Designing a minibinder against a bacterial tail fiber protein

Our starting design is an 87-residue minibinder that rests its first helix and fourth strand against a bacterial tail fiber protein. Every structure and binding effect here is computed; none is a laboratory measurement.

Target: MSEPFIGQIILFGGNFAIRNFAQCDGQLLPISQNTALFSILGTMYGGDGRTTFALPDLRGRSPLHYGTGPGLPNYALGQRGGGGAVAAATEPDAPRLPNYLALNYQIALMGIFPSRN

Starting design: SFEDGEFIKEIRVSDDITISAYEQEDGSIGLVGRKLGEPLSADDIKDILDELDERYPDWLLPLRKDPDDPSVVYITPYGENVAEELQ

This is the structural model for those sequences.
């Protein structure tokens, strides 16, 4: 693969942002410098939609596919949630996580514009 | 906070808006945009970004608002030679 799709999210084993990528830390980007990415993301992750828009914030979060699966709740794209079972625990200040390994999620700012089917 | 880093310079955007540049421990550059005594509006953020884009047109300017102080925005510029161009 020669170039990523704009908006493609990858896992990276390093501790830095790859050229033309940004870490998924929920930061705001100027729309004027990122019009292609803005056309894909809009403000689903935040921002004012006039000057800025936000990237996903995956710090301390596991991704979940959006939509409504059979017998499951609806999850909107960009929706954040979880911690409900931890909040119901007897230790209110102790979030519970499964065994985990934190990795570096990054999103492509530049690349091939993804065509719709 | 970026302000824990080594101060490099200050850029004045307007009478009440400045950008202060700091070098972090890992060698990266952090910028702090601040409006004296008032919250930053969307227009103020645009003015900050325009000032940086005029001076450093090849930088990408991701930013974050301070969660507790609406007069402050943090910008992490990305580019080939950010530290060198800043001086």
């Amino acid at each position: 693969m020669s170039e990523p799709f704009i908006g493609q999210i990858i896992l990276f084993g390093g501790n830095f942002a790859i050229r033309n990528f940004a870490q998924c830390d929920g930061q705001l980007l100027p729309i004027s410098q990122n019009t292609a990415l803005f056309s894909i993301l809009g403000t689903m992750y935040g921002g004012d939609g006039r000057t800025t828009f936000a990237l996903p914030d995956l710090r301390g979060r596991s991704p979940l596919h959006y939509g409504t699966g059979p017998g499951l709740p609806n999850y909107a794209l960009g929706q954040r949630g979880g911690g409900g079972a931890v909040a119901a625990a007897t230790e209110p200040d102790a979030p519970r996580l499964p065994n985990y390994l934190a990795l570096n999620y990054q999103i492509a700012l530049m690349g091939i514009f993804p065509s719709r089917n | 906070s970026f302000e824990d880093g080594e101060f490099i310079k200050e850029i004045r955007v307007s009478d009440d808006i400045t950008i202060s540049a700091y070098e972090q421990e890992d060698g990266s550059i952090g910028l702090v945009g601040r409006k004296l005594g008032e919250p930053l509006s969307a227009d103020d953020i645009k003015d900050i970004l325009d000032e940086l884009d005029e001076r450093y047109p090849d930088w990408l300017l991701p930013l974050r608002k301070d969660p507790d102080d609406p007069s402050v925005v943090y910008i992490t510029p990305y580019g080939e030679n950010v530290a060198e161009e800043l001086q």

On the binder's strand, Leu63 pairs backbone to backbone with target Leu28, which Lys65 also contacts. Binder Trp59 and Leu61 make backbone hydrogen bonds to target Gln33. Binder Pro62 and Arg64 lean on target Gln27, and that arginine also hydrogen-bonds to target Asp25's backbone. From the binder's helix, Leu49 meets target Pro30 and Asp53 hydrogen-bonds to target Gln33. Each candidate carries replacements in the best binder so far, the working design.

Q: What happens to binding with glutamate 38 to aspartate, glutamate 51 to alanine and leucine 63 to phenylalanine?

A: It likely drops sharply, and no reliable bound arrangement emerges. Of the replaced residues, only Leu63 steadily contacts the target, making the bulkier ring a suspect, though an unproven one.

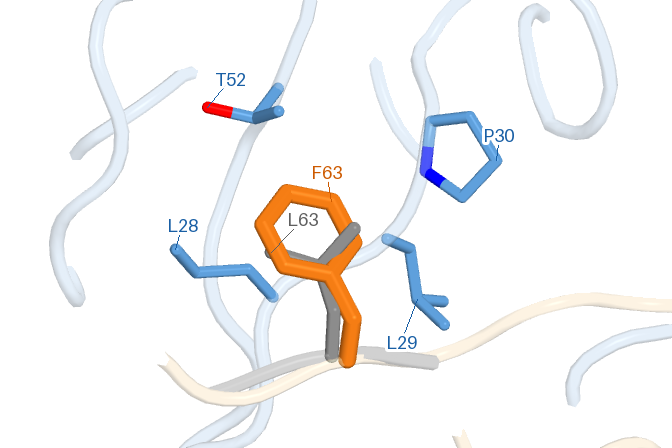
Leucine 63 to phenylalanine near target Leu28 and Pro30, with the old side chain gray, the new orange and target residues blue. These views use one predicted model apiece and draw its polar contacts as dashes; some don't hold up in repeat predictions, and the text doesn't count them.

Q: How do isoleucine 45 to leucine, aspartate 53 to asparagine and glutamate 80 to tryptophan look?

A: Unremarkable, with predicted binding about unchanged, so they are not kept. Positions 45 and 80 still only graze the target. Position 53 loses its hydrogen bond to target Gln33, suggesting that bond is dispensable.

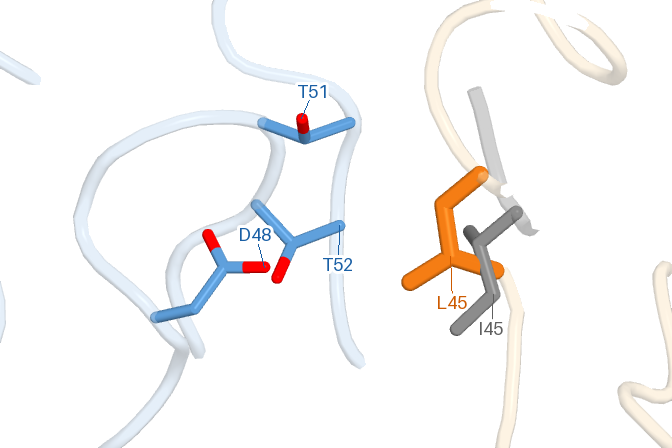
Isoleucine 45 to leucine near target Asp48, Thr51 and Thr52.

Q: Is the binder stronger or weaker with proline 62 to asparagine, leucine 63 to isoleucine and arginine 64 to asparagine?

A: Predictably placed no longer, it is computed to be weaker. Changing three consecutive residues may disturb the strand's fit along target Asp25, Gln27 and Leu28.

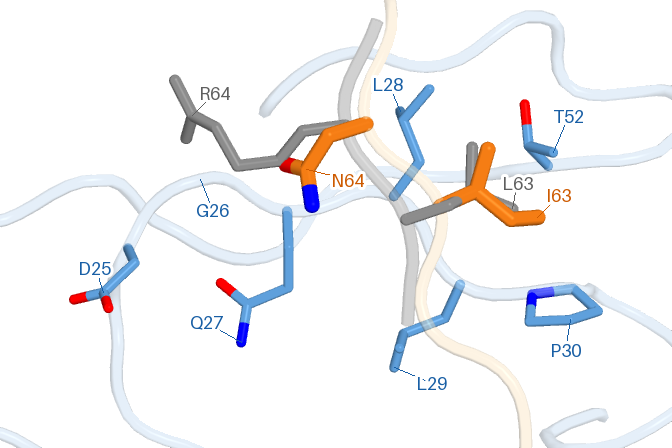
Leucine 63 to isoleucine and arginine 64 to asparagine near target Asp25, Gln27 and Leu28.

Q: Are lysine 46 to arginine, tryptophan 59 to tyrosine and leucine 63 to methionine an improvement or a regression?

A: A large predicted regression, without a dependable complex. Even these conservative replacements may unsettle the backbone bonds to target Gln33 and Leu28.

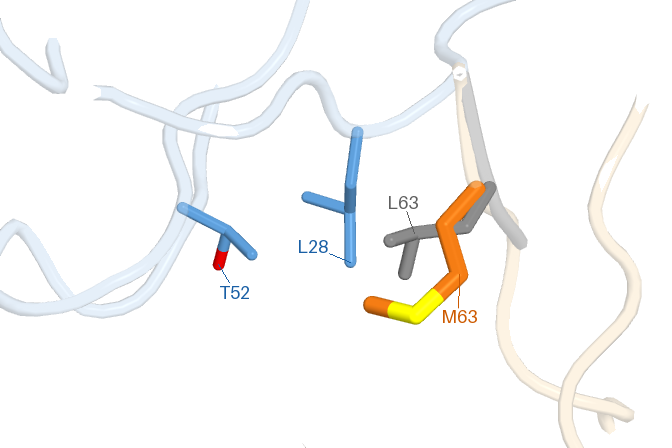
Leucine 63 to methionine, overlaid on the earlier pose, near target Leu28 and Thr52.

Q: Do isoleucine 45 to threonine, leucine 61 to valine and glutamate 80 to glutamine make a better or worse binder?

A: A worse one, by prediction, and its placement is uncertain. Valine branches close to the backbone, perhaps disturbing position 61's bond to target Gln33.

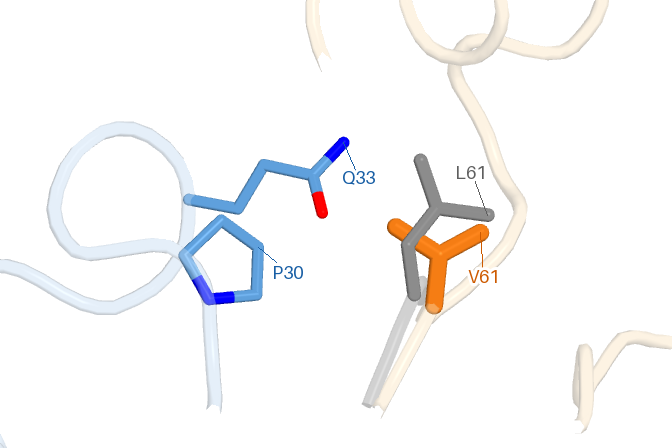
Leucine 61 to valine near target Pro30 and Gln33.

Q: What happens to binding with tyrosine 78 to arginine?

A: It likely falls steeply, leaving no trustworthy pose. The tyrosine, on the fifth strand, only brushes target Ala17, so its contacts do not explain the loss.

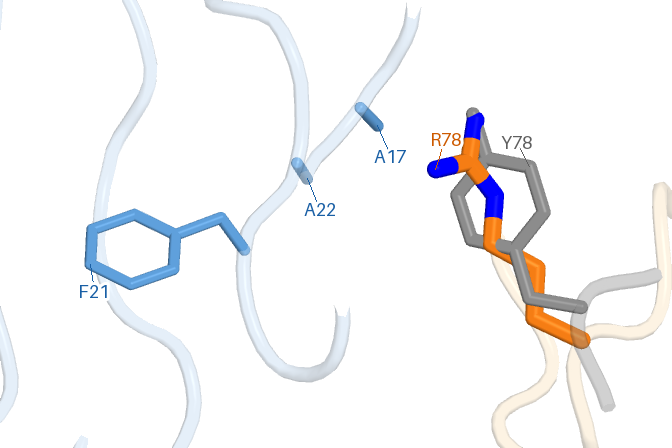
Tyrosine 78 to arginine near target Ala17, Phe21 and Ala22.

Q: How do serine 1 to arginine, leucine 63 to phenylalanine and tyrosine 78 to aspartate look?

A: Poor; predicted binding deteriorates greatly and the docking is unresolved. Binder Ser1 has no steady target contact, making the other two replacements likelier causes.

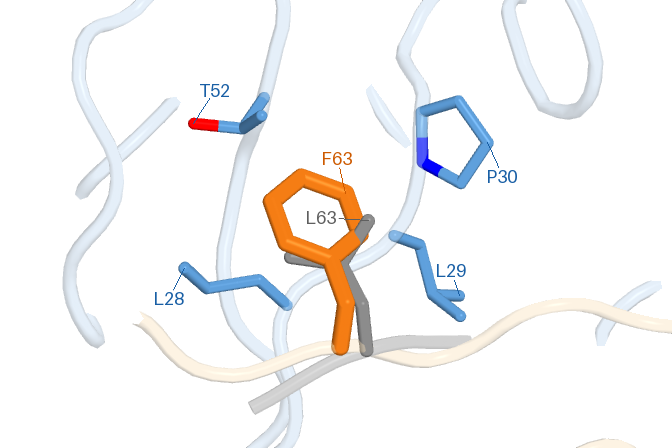
Leucine 63 to phenylalanine near target Leu28, Leu29 and Pro30.

Q: Is the binder stronger or weaker with serine 20 to asparagine, leucine 36 to threonine and proline 62 to phenylalanine?

A: Far stronger in prediction, and this becomes the working design. Where proline rested on target Gln27, phenylalanine also reaches target Ala22, Leu29 and Leu109. Binder Leu63 gains contact with target Leu29 and Pro30, while binder Asp53 loses its hydrogen bond. Positions 20 and 36 make no steady contact, so covering that hydrophobic patch probably explains the gain, though no candidate isolates it.

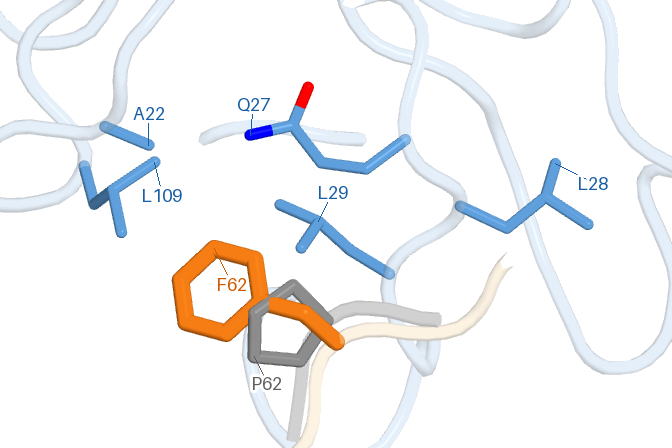
Proline 62 to phenylalanine near target Ala22, Gln27, Leu29 and Leu109.

Q: Are aspartate 43 to serine, lysine 46 to tyrosine and leucine 61 to glutamate an improvement or a regression?

A: A severe computed regression, with no clear placement. Serine cannot keep the helix's salt bridge to target Arg50, and glutamate may sit poorly beside the target's nonpolar Pro30.

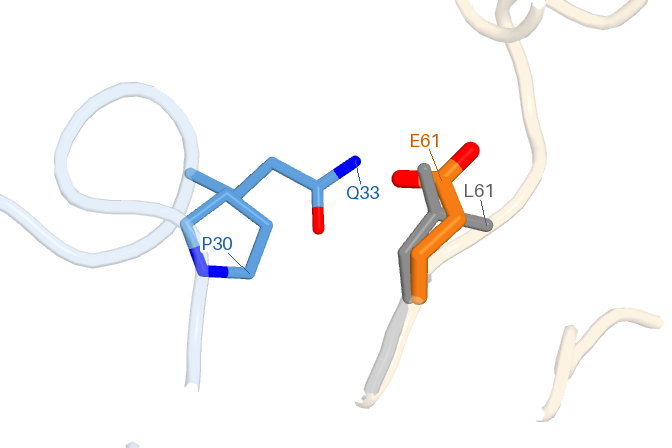
Leucine 61 to glutamate, overlaid on the earlier pose, near target Pro30 and Gln33.

Q: Do aspartate 43 to glutamate, leucine 60 to threonine and arginine 64 to aspartate make a better or worse binder?

A: A much worse one, we predict, lacking a settled pose. Aspartate at 64 may repel target Asp25, while the longer glutamate may misalign the bridge to target Arg50.

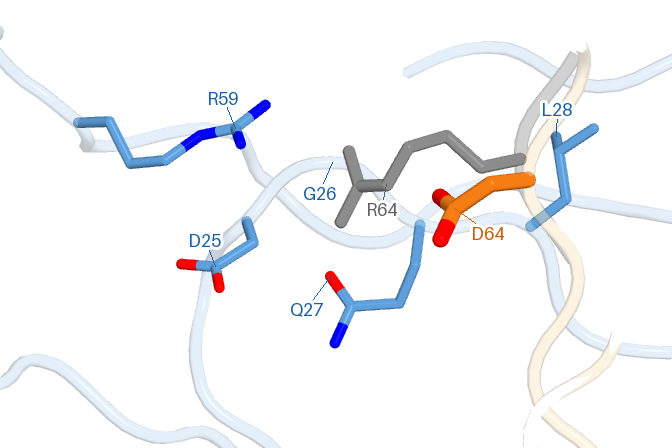
Arginine 64 to aspartate near target Asp25, Gln27 and Arg59.

Q: What happens to binding with lysine 46 to methionine, leucine 60 to arginine and leucine 63 to histidine?

A: It likely plunges, and no convincing complex appears. The more polar histidine plausibly cannot reproduce leucine's fit against target Leu28, Leu29 and Pro30.

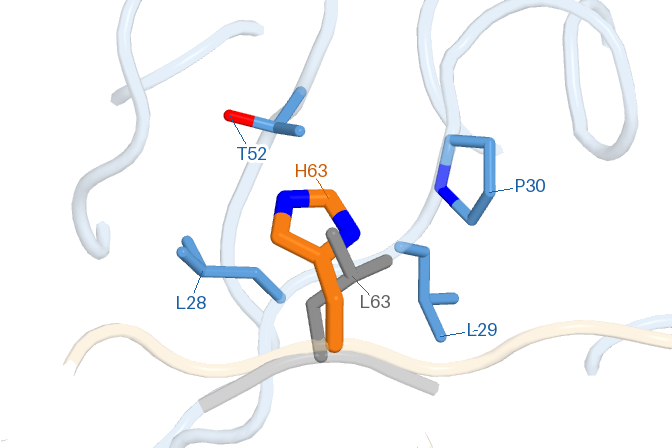
Leucine 63 to histidine, overlaid on the earlier pose, near target Leu28, Leu29 and Pro30.

Q: How do alanine 42 to glutamate, leucine 61 to glutamine and arginine 64 to asparagine look?

A: Poor; modelled binding deteriorates badly. The original residues hydrogen-bond to target Thr51, Gln33 and Asp25 respectively, but without a reliable structure we cannot tell which bonds suffer.

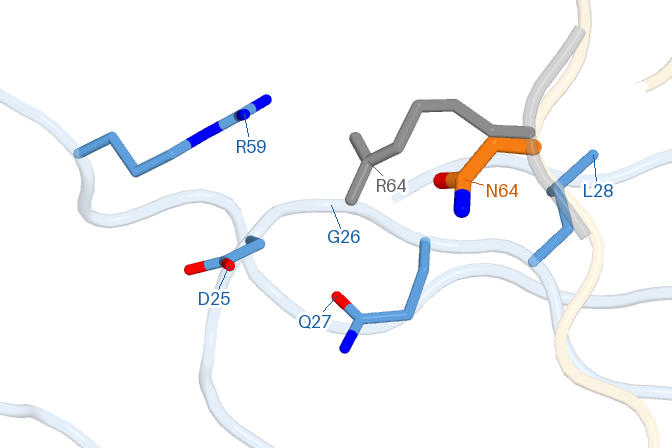
Arginine 64 to asparagine, overlaid on the earlier pose, near target Asp25 and Gln27.

Q: Is the present working design stronger or weaker with tyrosine 78 to arginine?

A: Stronger, by prediction, and the replacement is kept. Tyrosine has no steady contact here, whereas arginine hydrogen-bonds to target Phe21's backbone. Binder Leu61 settles against target Pro30, and binder Arg64 eases off target Gln27. This same replacement hurt the starting design; perhaps binder Phe62 now seats the interface so that arginine can reach.

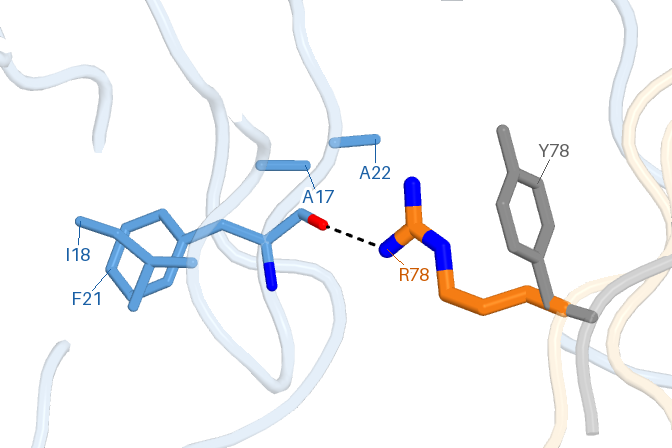
Tyrosine 78 to arginine near target Ala17, Ile18 and Phe21.

Q: Are asparagine 20 to serine, alanine 42 to glutamine and lysine 46 to serine an improvement or a regression?

A: Neither; predicted binding is on par, and the working design stays. Glutamine adds contact with target Asp48 without evident benefit. Position 20 reverts at no apparent cost, suggesting it contributed little earlier.

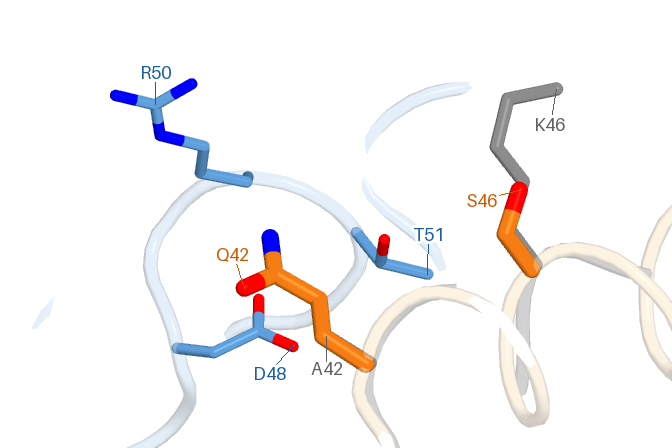
Alanine 42 to glutamine and lysine 46 to serine near target Asp48 and Thr51.

Q: Do alanine 42 to glutamate, aspartate 53 to methionine and leucine 60 to glutamine make a better or worse binder?

A: A better one, as computed, and all three carry forward. Methionine lies against target Gln33, which aspartate no longer held. Glutamate contacts target Asp48 despite their like charges, and glutamine only skims the surface. Binder Lys46 gains contact with target Thr51, while binder Leu63 loses target Pro30. Binder Arg64 regains target Gln27 and holds target Asp25 by a salt bridge rather than through its backbone. Added helix packing may explain the gain.

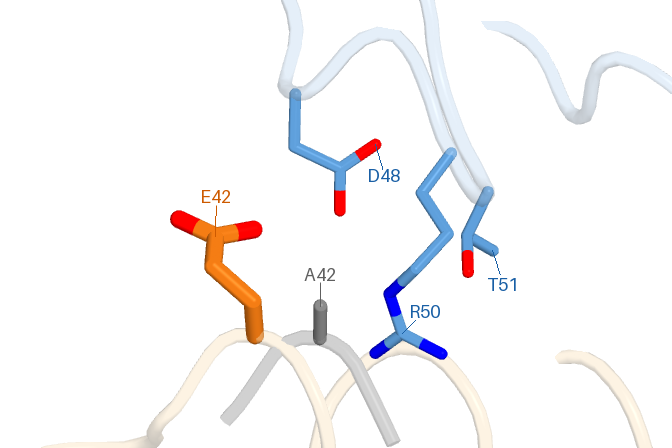
Alanine 42 to glutamate near target Asp48, Arg50 and Thr51.

Q: What happens to binding with glutamine 60 to tyrosine, arginine 64 to asparagine and lysine 65 to arginine?

A: It likely goes down. Tyrosine adds packing and a hydrogen bond to target Asn34, but position 64 loses its bridge to target Asp25, and position 65 releases target Leu28. The losses apparently outweigh the gains.

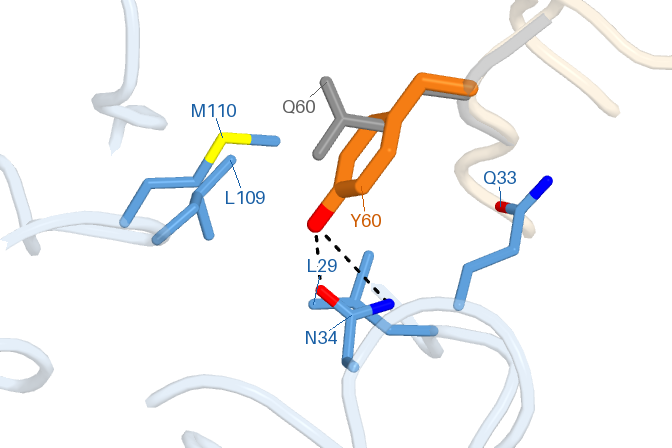
Glutamine 60 to tyrosine near target Gln33, Asn34 and Leu109.

Q: How do leucine 63 to phenylalanine, valine 72 to alanine and arginine 78 to aspartate look?

A: Poor; expected binding declines. Phenylalanine preserves the contacts with target Leu28, and position 72 has no steady contact either way. Aspartate cannot donate arginine's hydrogen bond to target Phe21, a plausible cause.

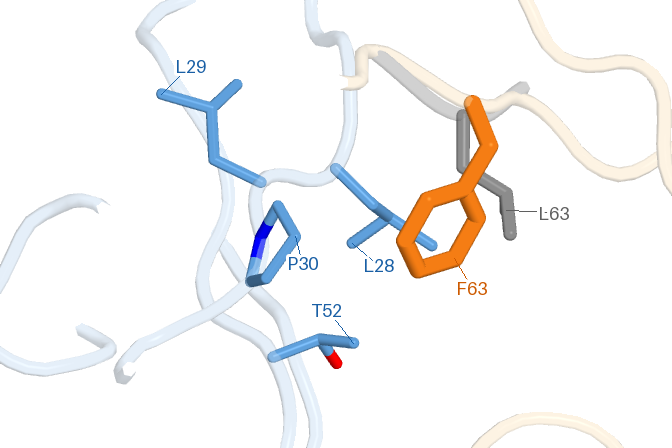
Leucine 63 to phenylalanine near target Leu28, Pro30 and Thr52.

Q: Is the binder stronger or weaker with aspartate 43 to glutamate, tryptophan 59 to histidine and leucine 61 to histidine?

A: Far weaker in prediction. Both backbone bonds to target Gln33 vanish, and position 61 loosens from target Pro30. Glutamate loses the bridge to target Arg50 despite keeping the charge, suggesting that length matters too.

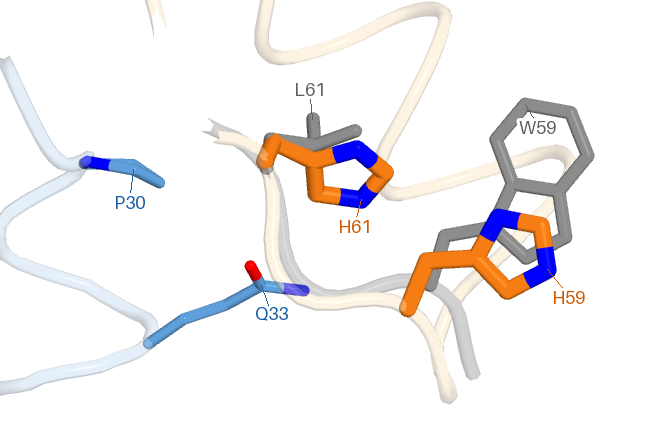
Tryptophan 59 and leucine 61, each to histidine, near target Pro30 and Gln33.

Q: Are glutamine 60 to aspartate, leucine 61 to threonine and phenylalanine 62 to leucine an improvement or a regression?

A: A large predicted regression. Threonine gives up the hold on target Pro30 and Gln33, and the smaller leucine at 62 misses target Leu109. Binder Glu42 and Lys65 also lose packing, suggesting wider loosening.

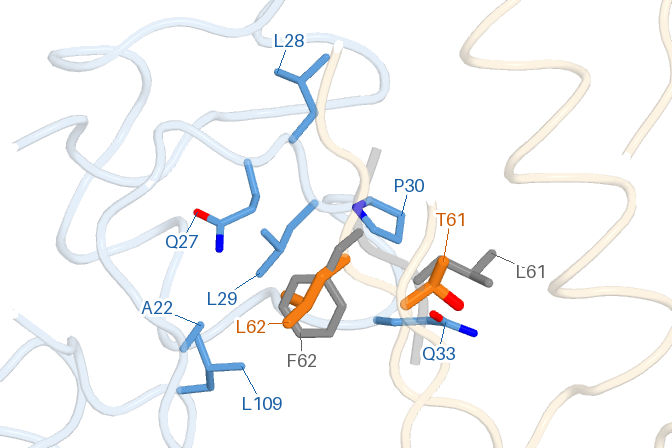
Leucine 61 to threonine and phenylalanine 62 to leucine near target Pro30, Gln33 and Leu109.

The best design overall, predicted to bind far better than the start, is: SFEDGEFIKEIRVSDDITINAYEQEDGSIGLVGRKTGEPLSEDDIKDILDELMERYPDWQLFLRKDPDDPSVVYITPRGENVAEELQ

Its interface is confidently modelled, and its new residues are Asn20, Thr36, Glu42, Met53, Gln60, Phe62 and Arg78.

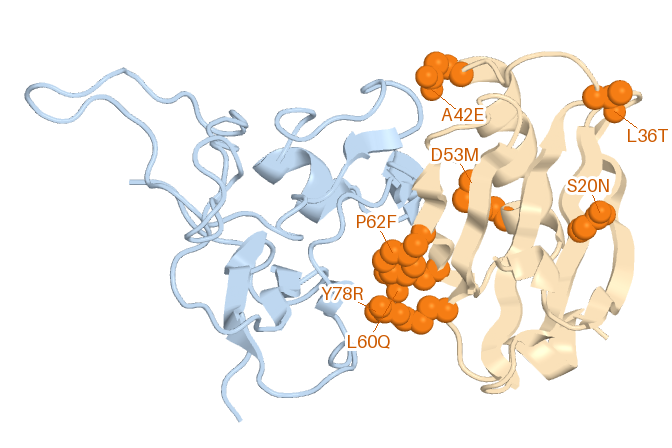
The final complex, with the target pale blue, the binder pale orange and side chains differing from the start as orange spheres.

What does this target want? The predictions favor a binder strand that pairs with target Leu28 through Leu63 and bonds to target Gln33 through the backbones of Trp59 and Leu61. They favor leucine at 61 against target Pro30, an aromatic ring at 62 over target Ala22, Leu29 and Leu109, arginine at 64 beside target Asp25, and lysine at 65 along target Leu28. On the helix, they favor a short acid at 43 for target Arg50, with hydrophobic side chains at 49 and 53 against target Pro30 and Gln33. Arginine at 78 is favored only in designs that already have the ring at 62.

The predictions discourage polar residues at 61, shorter side chains at 64 and replacing leucine at 63. Every candidate altering those positions fares worse, although each also carries other replacements that may share the blame.